The binder covered an exposed strand near the C-terminus of its target, along with a neighbouring loop and the start of a helix. The target was FliL, a flagellar basal body-associated protein from Sphingomonadaceae. The binder, an 82-residue miniprotein, laid its third strand alongside that target strand and paired with it through backbone hydrogen bonds. All structures and binding outcomes described here were computed, not measured.

Target sequence: MIVITAAAALSSLAGGGMAAVGSPAPSGDSASFLNVSDITTPIFSPSGIDGSLSVSVAIQARDASMINDLREKMPELRAALLTTTLEFSRLYASGFQPVDAERLDEQLTAALQRVHPGAERALILKLSADPA

Starting binder: SSELAERFVEIVEEIRDGVVSGKASIEELKEMLEELKRLKRQIEREGAPNFKASFPYNPKTGLFNIYYRYEGKNQSFLVPLD

Backbone model:
Amino acid sequence: MIVITAAAALSSLAGGGMAAVGSPAPSGDSASFLNVSDITTPIFSPSGIDGSLSVSVAIQARDASMINDLREKMPELRAALLTTTLEFSRLYASGFQPVDAERLDEQLTAALQRVHPGAERALILKLSADPA
Amino acid sequence: SSELAERFVEIVEEIRDGVVSGKASIEELKEMLEELKRLKRQIEREGAPNFKASFPYNPKTGLFNIYYRYEGKNQSFLVPLD
Repeated sequence: MIVITAAAALSSLAGGGMAAVGSPAPSGDSASFLNVSDITTPIFSPSGIDGSLSVSVAIQARDASMINDLREKMPELRAALLTTTLEFSRLYASGFQPVDAERLDEQLTAALQRVHPGAERALILKLSADPA
Repeated sequence: SSELAERFVEIVEEIRDGVVSGKASIEELKEMLEELKRLKRQIEREGAPNFKASFPYNPKTGLFNIYYRYEGKNQSFLVPLD
């Protein structure tokens, strides 16, 4: 029979100082993300509006040192994402077919990088094409 | 019943939360993706014409596309798992 208790872990904590909380993973993680407010655009057709395209995107920074710079540029980054999503919706989207998420992701990533080279890529967290 | 499809969506949400929060390890995310694949096969065996899913991988970006159609909506979530 093997009995595992927490007593050994608690013993090592009793000698620790409370004034300095060390993080084993500092904020320098290369997978750092910035959240962007959701984007919703109409889906157009020759007869009008066929539905809506909703996109939730995170911006992946090349490394954590870029995060503050990217955050300060968020208005420009968001405008680029919005413009790109609208053009994609106009040219390629349908409320009745699967959305070409890979194409949109490539276009969003290129748009971010034109604004700031510290943006590694757009990460599409949710993409939904809803018919009208 | 749509119970399996609801479970599928719940796992997609768990993967998304794990990516956004940074709290899920890559190995945990891979395990959840494998569970999605098992659920897809289960749903297909039960005959669910109103549900579709696929998980194409793009090696140029390193992203899996978790694609599914559920409740008349086509949805995608691109996730890094390498």

Each variant was made from, and compared with, the best design at that point, called the parent. Residues belong to the binder unless marked as the target's.

## Variant 1: Lys73→Leu

Lys73, in the third strand, lay against target Asp130. If it were replaced by leucine, the prediction indicated, binding would probably be compromised, so the parent was kept. Leucine only grazed the aspartate. An acidic neighbour likely suited a long, positively charged side chain better than a hydrophobic one.

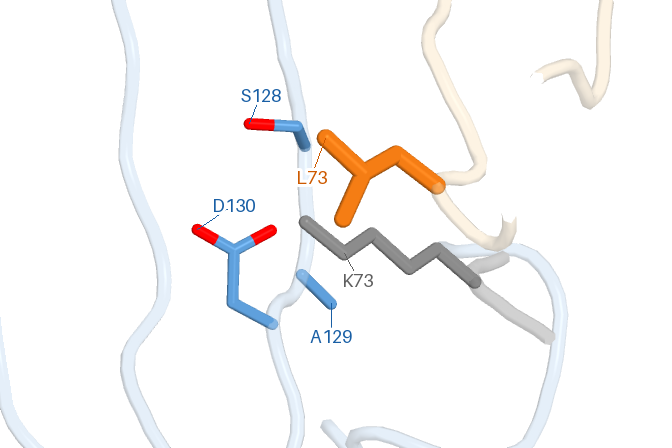
Lys73→Leu beside target Ser128, Ala129 and Asp130, with the old side chain gray, the new one orange and the target's residues blue. Dashes in these pictures mark polar contacts in a single prediction; the description keeps to bonds found in a majority of the models.

## Variant 2: Leu63→Ala

Leu63, in the second strand, rested on target Arg121. With alanine swapped in, the binder ended up far weaker in the model, and the edit was dropped. Alanine made no lasting target contact, and the binder shifted. A methyl group was probably too short to cover the hydrocarbon stem of the arginine.

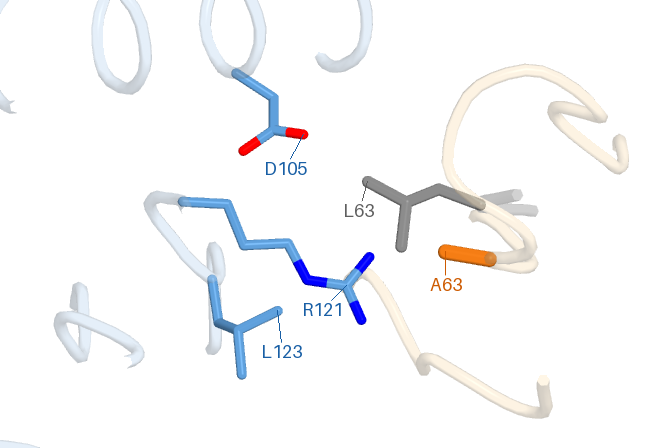
Leu63→Ala near target Asp105, Arg121 and Leu123.

## Variant 3: Positions 20, 61, 63 and 75

This variant combined Val20→Met, Thr61→Ala, Leu63→Tyr and Gln75→Phe. Val20 in the first helix touched target Leu125, and Gln75 in the third strand touched target Ser128. Target Arg121 met both Leu63 and, through a hydrogen bond, the backbone of loop residue Thr61.

After these edits, the binder showed a large loss in predicted affinity, and none was kept. Met20 still reached target Leu125 and Phe75 lay across target Lys126 and Ser128, but Ala61 and Tyr63 only brushed target Arg121. A loosened hold on that arginine was a plausible cause, though no single edit could be blamed.

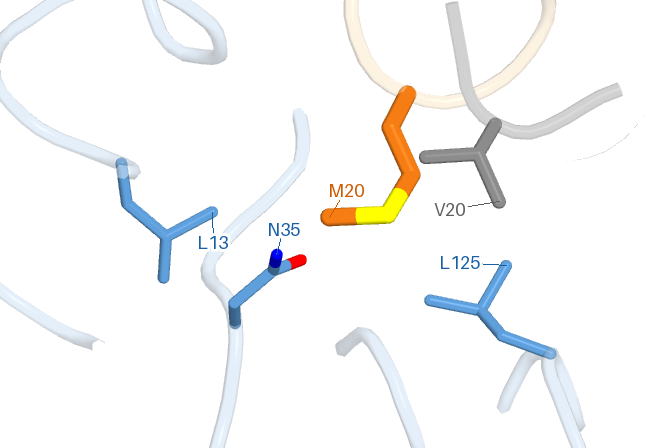
Val20→Met with target Leu13, Asn35 and Leu125.

## Variant 4: Phe77→Met

Phe77, in the third strand, sat against target Leu125. The methionine variant's computed affinity was seemingly higher than the parent's, and it became the new parent. Met77 touched the same leucine, while the binder moved and Arg16 gained contact with target Lys126. A flexible hydrophobic chain may have let the surfaces settle together better than a rigid ring did.

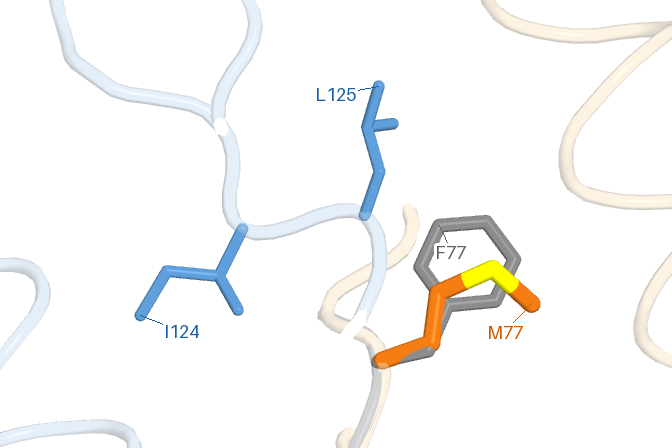
Phe77→Met by target Ile124 and Leu125, with the old binder laid onto the new pose.

## Variant 5: Positions 17, 21, 23 and 78

Asp17→Ile, Ser21→Val and Lys23→Tyr altered residues in and just after the first helix that had no stable target contact. Leu78→His altered a third-strand residue nestled among target Ala101, Asp105 and Ile124.

In terms of predicted binding, the set made the binder far inferior to the parent, and it was discarded. His78 kept the backbone bond to target Ile124, but lost target Ala101 and met target Leu123 as the binder shifted. The other three stayed off the target. A polar ring in a largely hydrophobic niche was the likeliest cause, although it was not tested alone.

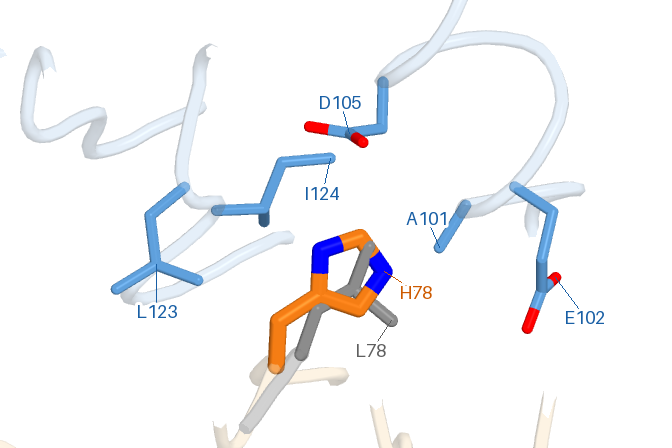
Leu78→His among target Ala101, Glu102, Asp105, Leu123 and Ile124.

## Variant 6: Gln75→Asn and Ser76→Ala

Gln75 leaned on target Ser128, while Ser76 touched target Leu127 and paired with its backbone. In summary, the two edits were a predicted improvement, and both were carried forward.

Asn75 formed a hydrogen bond with target Ser128, and Ala76 preserved the serine's contacts. In the adjusted pose, Asn65 gained a hydrogen bond to target Glu102 and Tyr67 left target Pro98. The shorter amide may have been better placed to meet the target serine, but the edits were not separated.

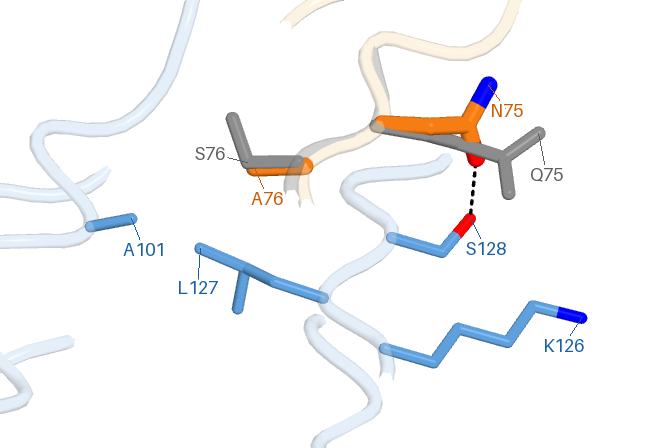
Ser76→Ala and Gln75→Asn with target Ala101, Lys126, Leu127 and Ser128.

## Variant 7: Leu63→Tyr and Leu78→Phe

Leu63 now only skimmed target Glu102, Asp105, Arg121 and Leu123, while Leu78 remained against target Ala101, Asp105 and Ile124. If both were made aromatic, binding would probably be severely compromised, according to the model. The leucines stayed.

Tyr63 hydrogen-bonded to target Gln60, and Phe78 added contact with target Glu102. However, the binder moved, Asn58 and Asn65 lost their packing against that glutamate, and Tyr67 lost a hydrogen bond to target Ala101. The larger rings may have gained local contacts at the expense of the wider fit.

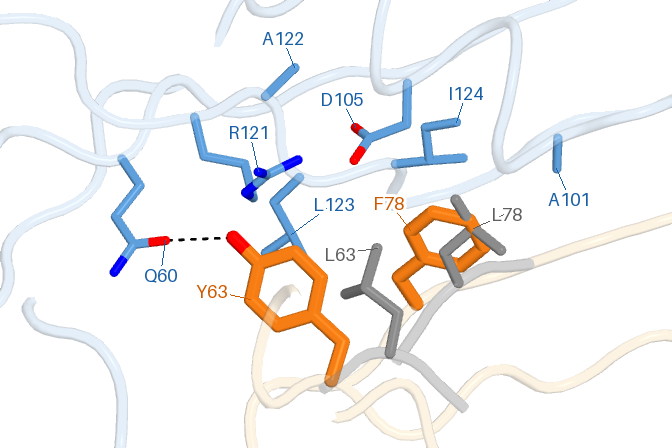
Leu78→Phe and Leu63→Tyr with target residues including Gln60, Ala101, Arg121 and Ile124.

## Variant 8: Positions 20, 29, 67 and 74

The edits were Val20→Ala, Leu29→Arg, Tyr67→Thr and Asn74→Trp. Val20 touched target Leu125, and Leu29 in the second helix had no target partner. Tyr67 in the second strand bonded to the backbone of target Ala101, and Asn74 in the third lay on target Gln97 and Pro98.

With all four swapped in, the design ended up a stronger predicted binder and became the parent. Trp74 spread over target Phe96, Gln97 and Pro98, keeping the backbone bond to target Ala129. Ala20 and Thr67 made only glancing contacts, and Arg29 no steady ones. The broad indole ring on the target loop was a plausible source of the gain, though its share was not isolated.

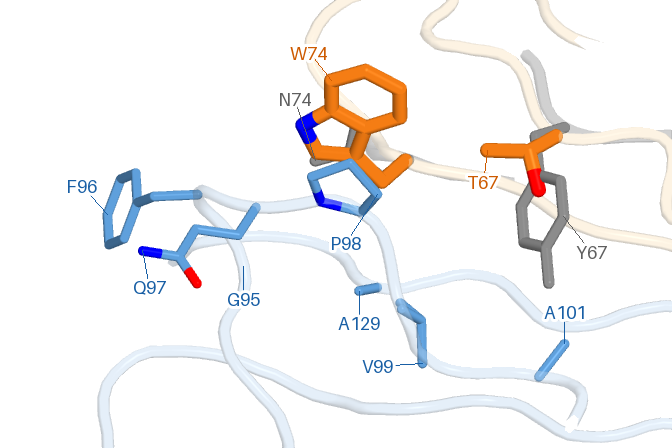
Asn74→Trp and Tyr67→Thr beside target Gly95 to Val99, Ala101 and Ala129.

## Variant 9: Pro56→Arg

Pro56, in the first strand, had no persistent contact with the target. After the edit, the binder showed a gain in computed affinity, and Arg56 was carried forward. It formed a salt bridge with target Glu102, while Ala76 lost its packing on target Leu127. The benefit could have come from the new charge pair or from removing proline, which lacks a backbone amide hydrogen and fits strands poorly.

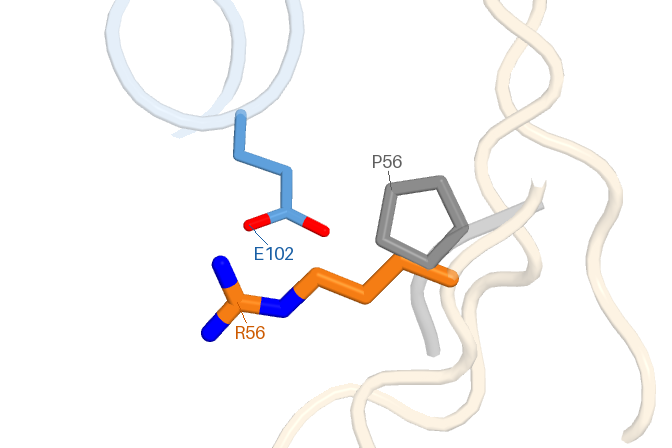
Pro56→Arg and target Glu102, with the old binder laid onto the new pose.

## Variant 10: Arg7→Ala

Arg7, in the first helix, had no regular target partner. The alanine variant's predicted affinity was seemingly about the same as that of the parent, which was retained. Ala7 did not engage the target either, suggesting that this charge contributed little.

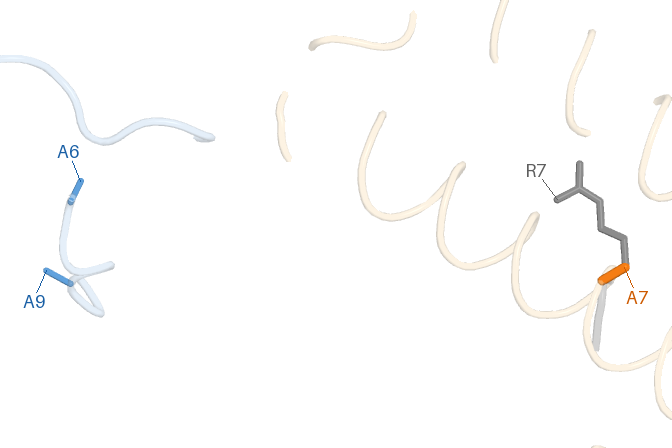
Arg7→Ala with target Ala6 and Ala9.

## Variant 11: Gly72→Phe

Gly72, in the loop before the third strand, grazed target Pro131. For modelled binding, phenylalanine left the binder on par with the parent and was not adopted. It too only grazed the proline, so the added ring presumably found little surface to cover.

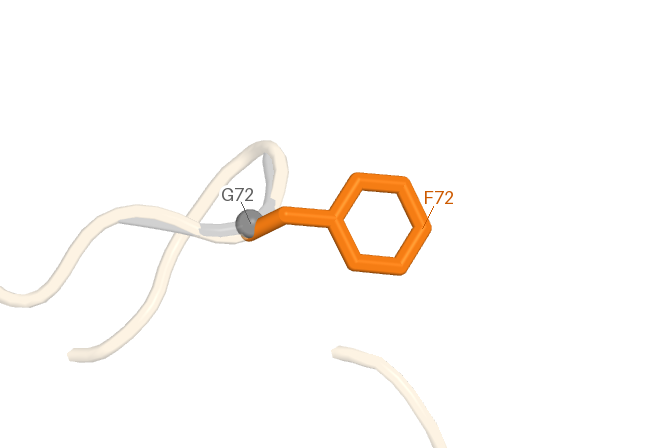
Gly72→Phe, with the old binder laid onto the new pose and no target residue near enough to draw.

## Variant 12: Arg56→Gln

Arg56 held the salt bridge to target Glu102. The edit was, in sum, predicted to be neutral, and arginine stayed. Gln56 had no lasting target contact, so the bridge appeared dispensable. The earlier gain at this position more likely came from losing proline.

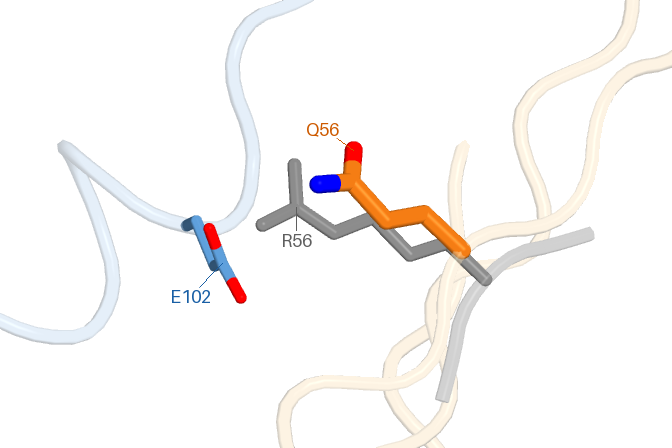
Arg56→Gln beside target Glu102.

## Variant 13: Positions 23, 26, 28 and 31

Lys23→Glu lay in a loop, and Ile26→Glu, Glu28→Lys and Glu31→Asp in the second helix. None of the old residues steadily touched the target. If these edits were made, predicted binding would be essentially untouched, so the parent stood. The new side chains also stayed off the target, which probably explained the tolerance. A shift gave the Ala20 backbone a hydrogen bond to target Asn35, without evident benefit.

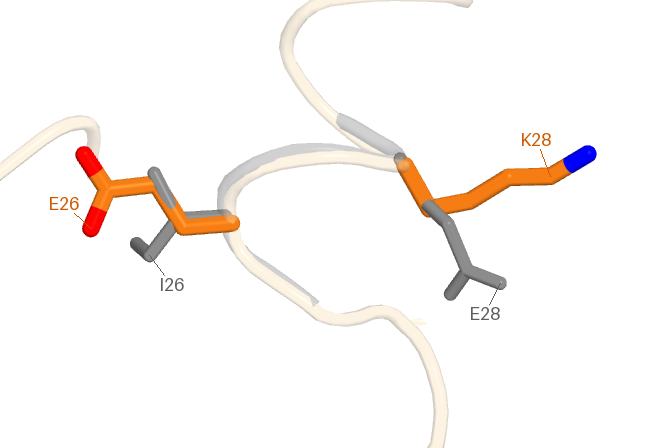
Glu28→Lys and Ile26→Glu, with the old binder laid onto the new pose and no target residue in drawing range.

## Variant 14: Positions 1, 10, 26 and 82

This variant carried Ser1→Asp at the N-terminus, Glu10→Ala and Ile26→Val in the helices, and Asp82→Asn at the C-terminus. Only Asp82 had a steady partner, forming a salt bridge with target Arg121. With these swapped in, the design was expected to bind much like the parent, and was not kept. The pose shifted and Asn82 hydrogen-bonded to the same arginine, so a neutral polar contact apparently sufficed.

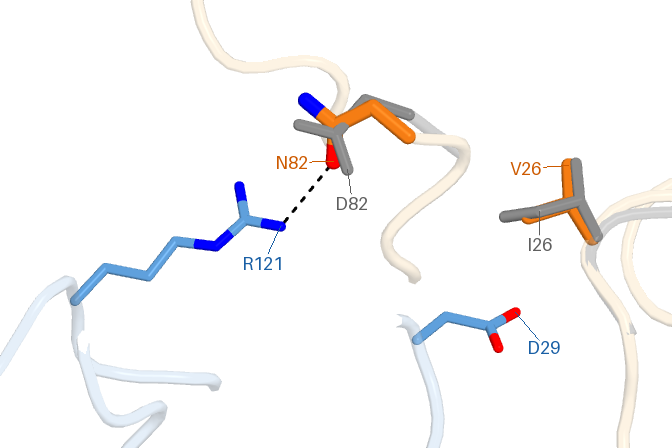
Asp82→Asn and Ile26→Val with target Asp29 and Arg121, the old binder laid onto the new pose.

## Variant 15: Glu28→Ala

Glu28, in the second helix, made no sustained target contact. After the edit, the binder showed parity in predicted affinity with the parent, which stayed in place. Alanine was equally uninvolved, as would be expected outside the interface.

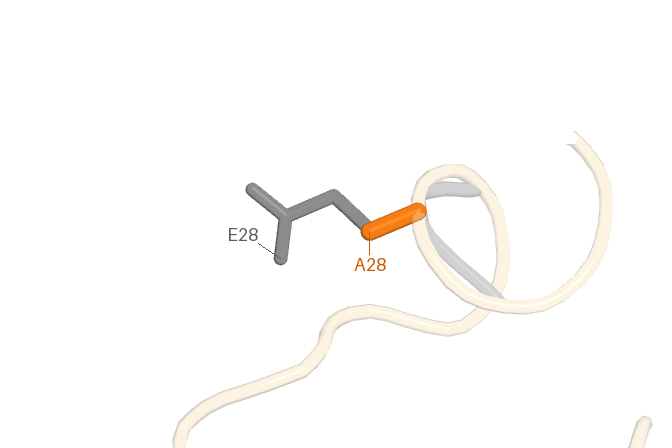
Glu28→Ala, with the old binder laid onto the new pose and no target residue close enough to show.

## Variant 16: Ser25→Thr and Ala76→Ser

Loop residue Ser25 had no target partner, while Ala76 paired with the backbone of target Leu127. The variant's computed affinity seemed the same as the parent's, and neither edit was kept. Thr25 stayed off the target, and Ser76 kept the backbone bond and added packing on the leucine as the binder shifted. Either small residue apparently served, hinting that Asn75 had mattered more in variant 6.

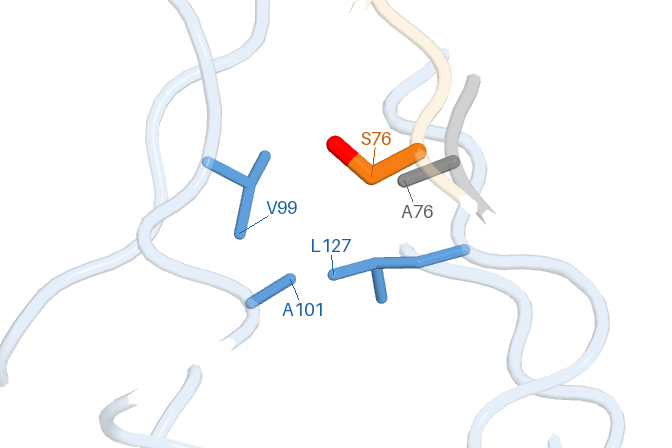
Ala76→Ser with target Val99, Ala101 and Leu127.

## Variant 17: Positions 11, 23, 28 and 74

Ile11→Val in the first helix, Lys23→Met and Glu28→Thr changed residues without steady target contacts. Trp74→Val replaced the ring lying on target Phe96, Gln97 and Pro98.

In terms of predicted binding, these edits made the binder inferior to the parent, and they were dropped. Val74 kept the backbone bond to target Ala129 but, in a shifted pose, traded the ring's contacts for target Val99. This supported a role for tryptophan, although the other edits could have contributed.

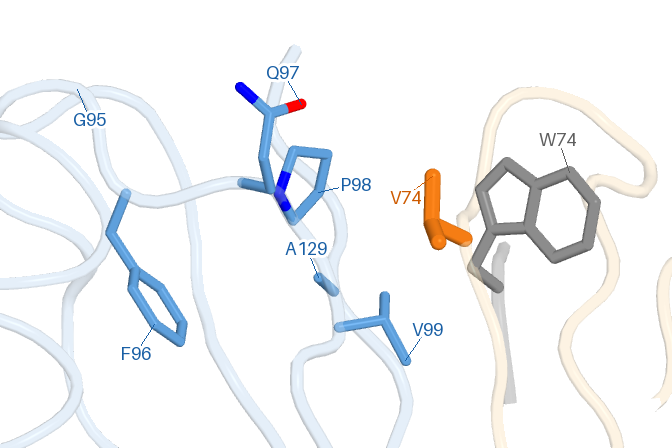
Trp74→Val beside target Gly95 to Val99 and Ala129.

## The resulting design

The best design was variant 9, predicted to bind far better than the starting binder, with a confidently modelled interface. It carried Val20→Ala, Leu29→Arg, Pro56→Arg, Tyr67→Thr, Asn74→Trp, Gln75→Asn, Ser76→Ala and Phe77→Met.

Final binder: SSELAERFVEIVEEIRDGVASGKASIEERKEMLEELKRLKRQIEREGAPNFKASFRYNPKTGLFNITYRYEGKWNAMLVPLD

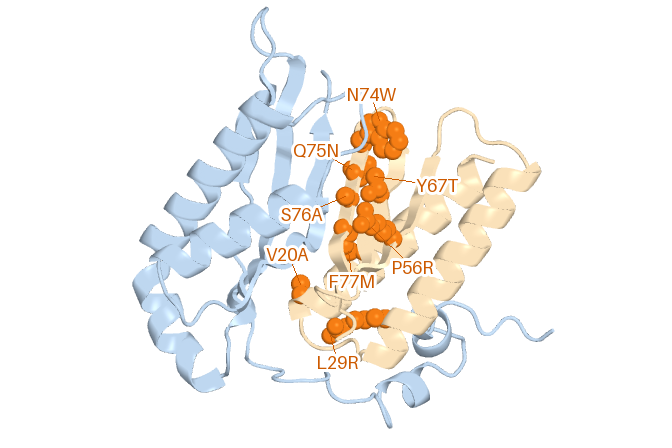
The final complex, with the target pale blue, the binder pale orange and side chains that differ from the start as orange spheres.

The predictions favored an interface built on the third strand, with the backbones of positions 74, 76 and 78 bonded to target Ala129, Leu127 and Ile124. Along it they favored lysine at 73 beside target Asp130, tryptophan at 74 over the target loop, a short amide at 75, a small residue at 76, methionine at 77 and leucine at 78. The preferences at 74, 75, 76 and 78 were inferred from combined edits. Around this strand, they favored keeping Thr61 and Leu63 near target Arg121, and arginine or glutamine in place of proline at 56.

Predicted binding fell in variants with leucine at 73, valine at 74, alanine or tyrosine at 63, or a ring at 78. Variants confined to positions away from the interface made little difference, and an added contact did not by itself mean better predicted binding.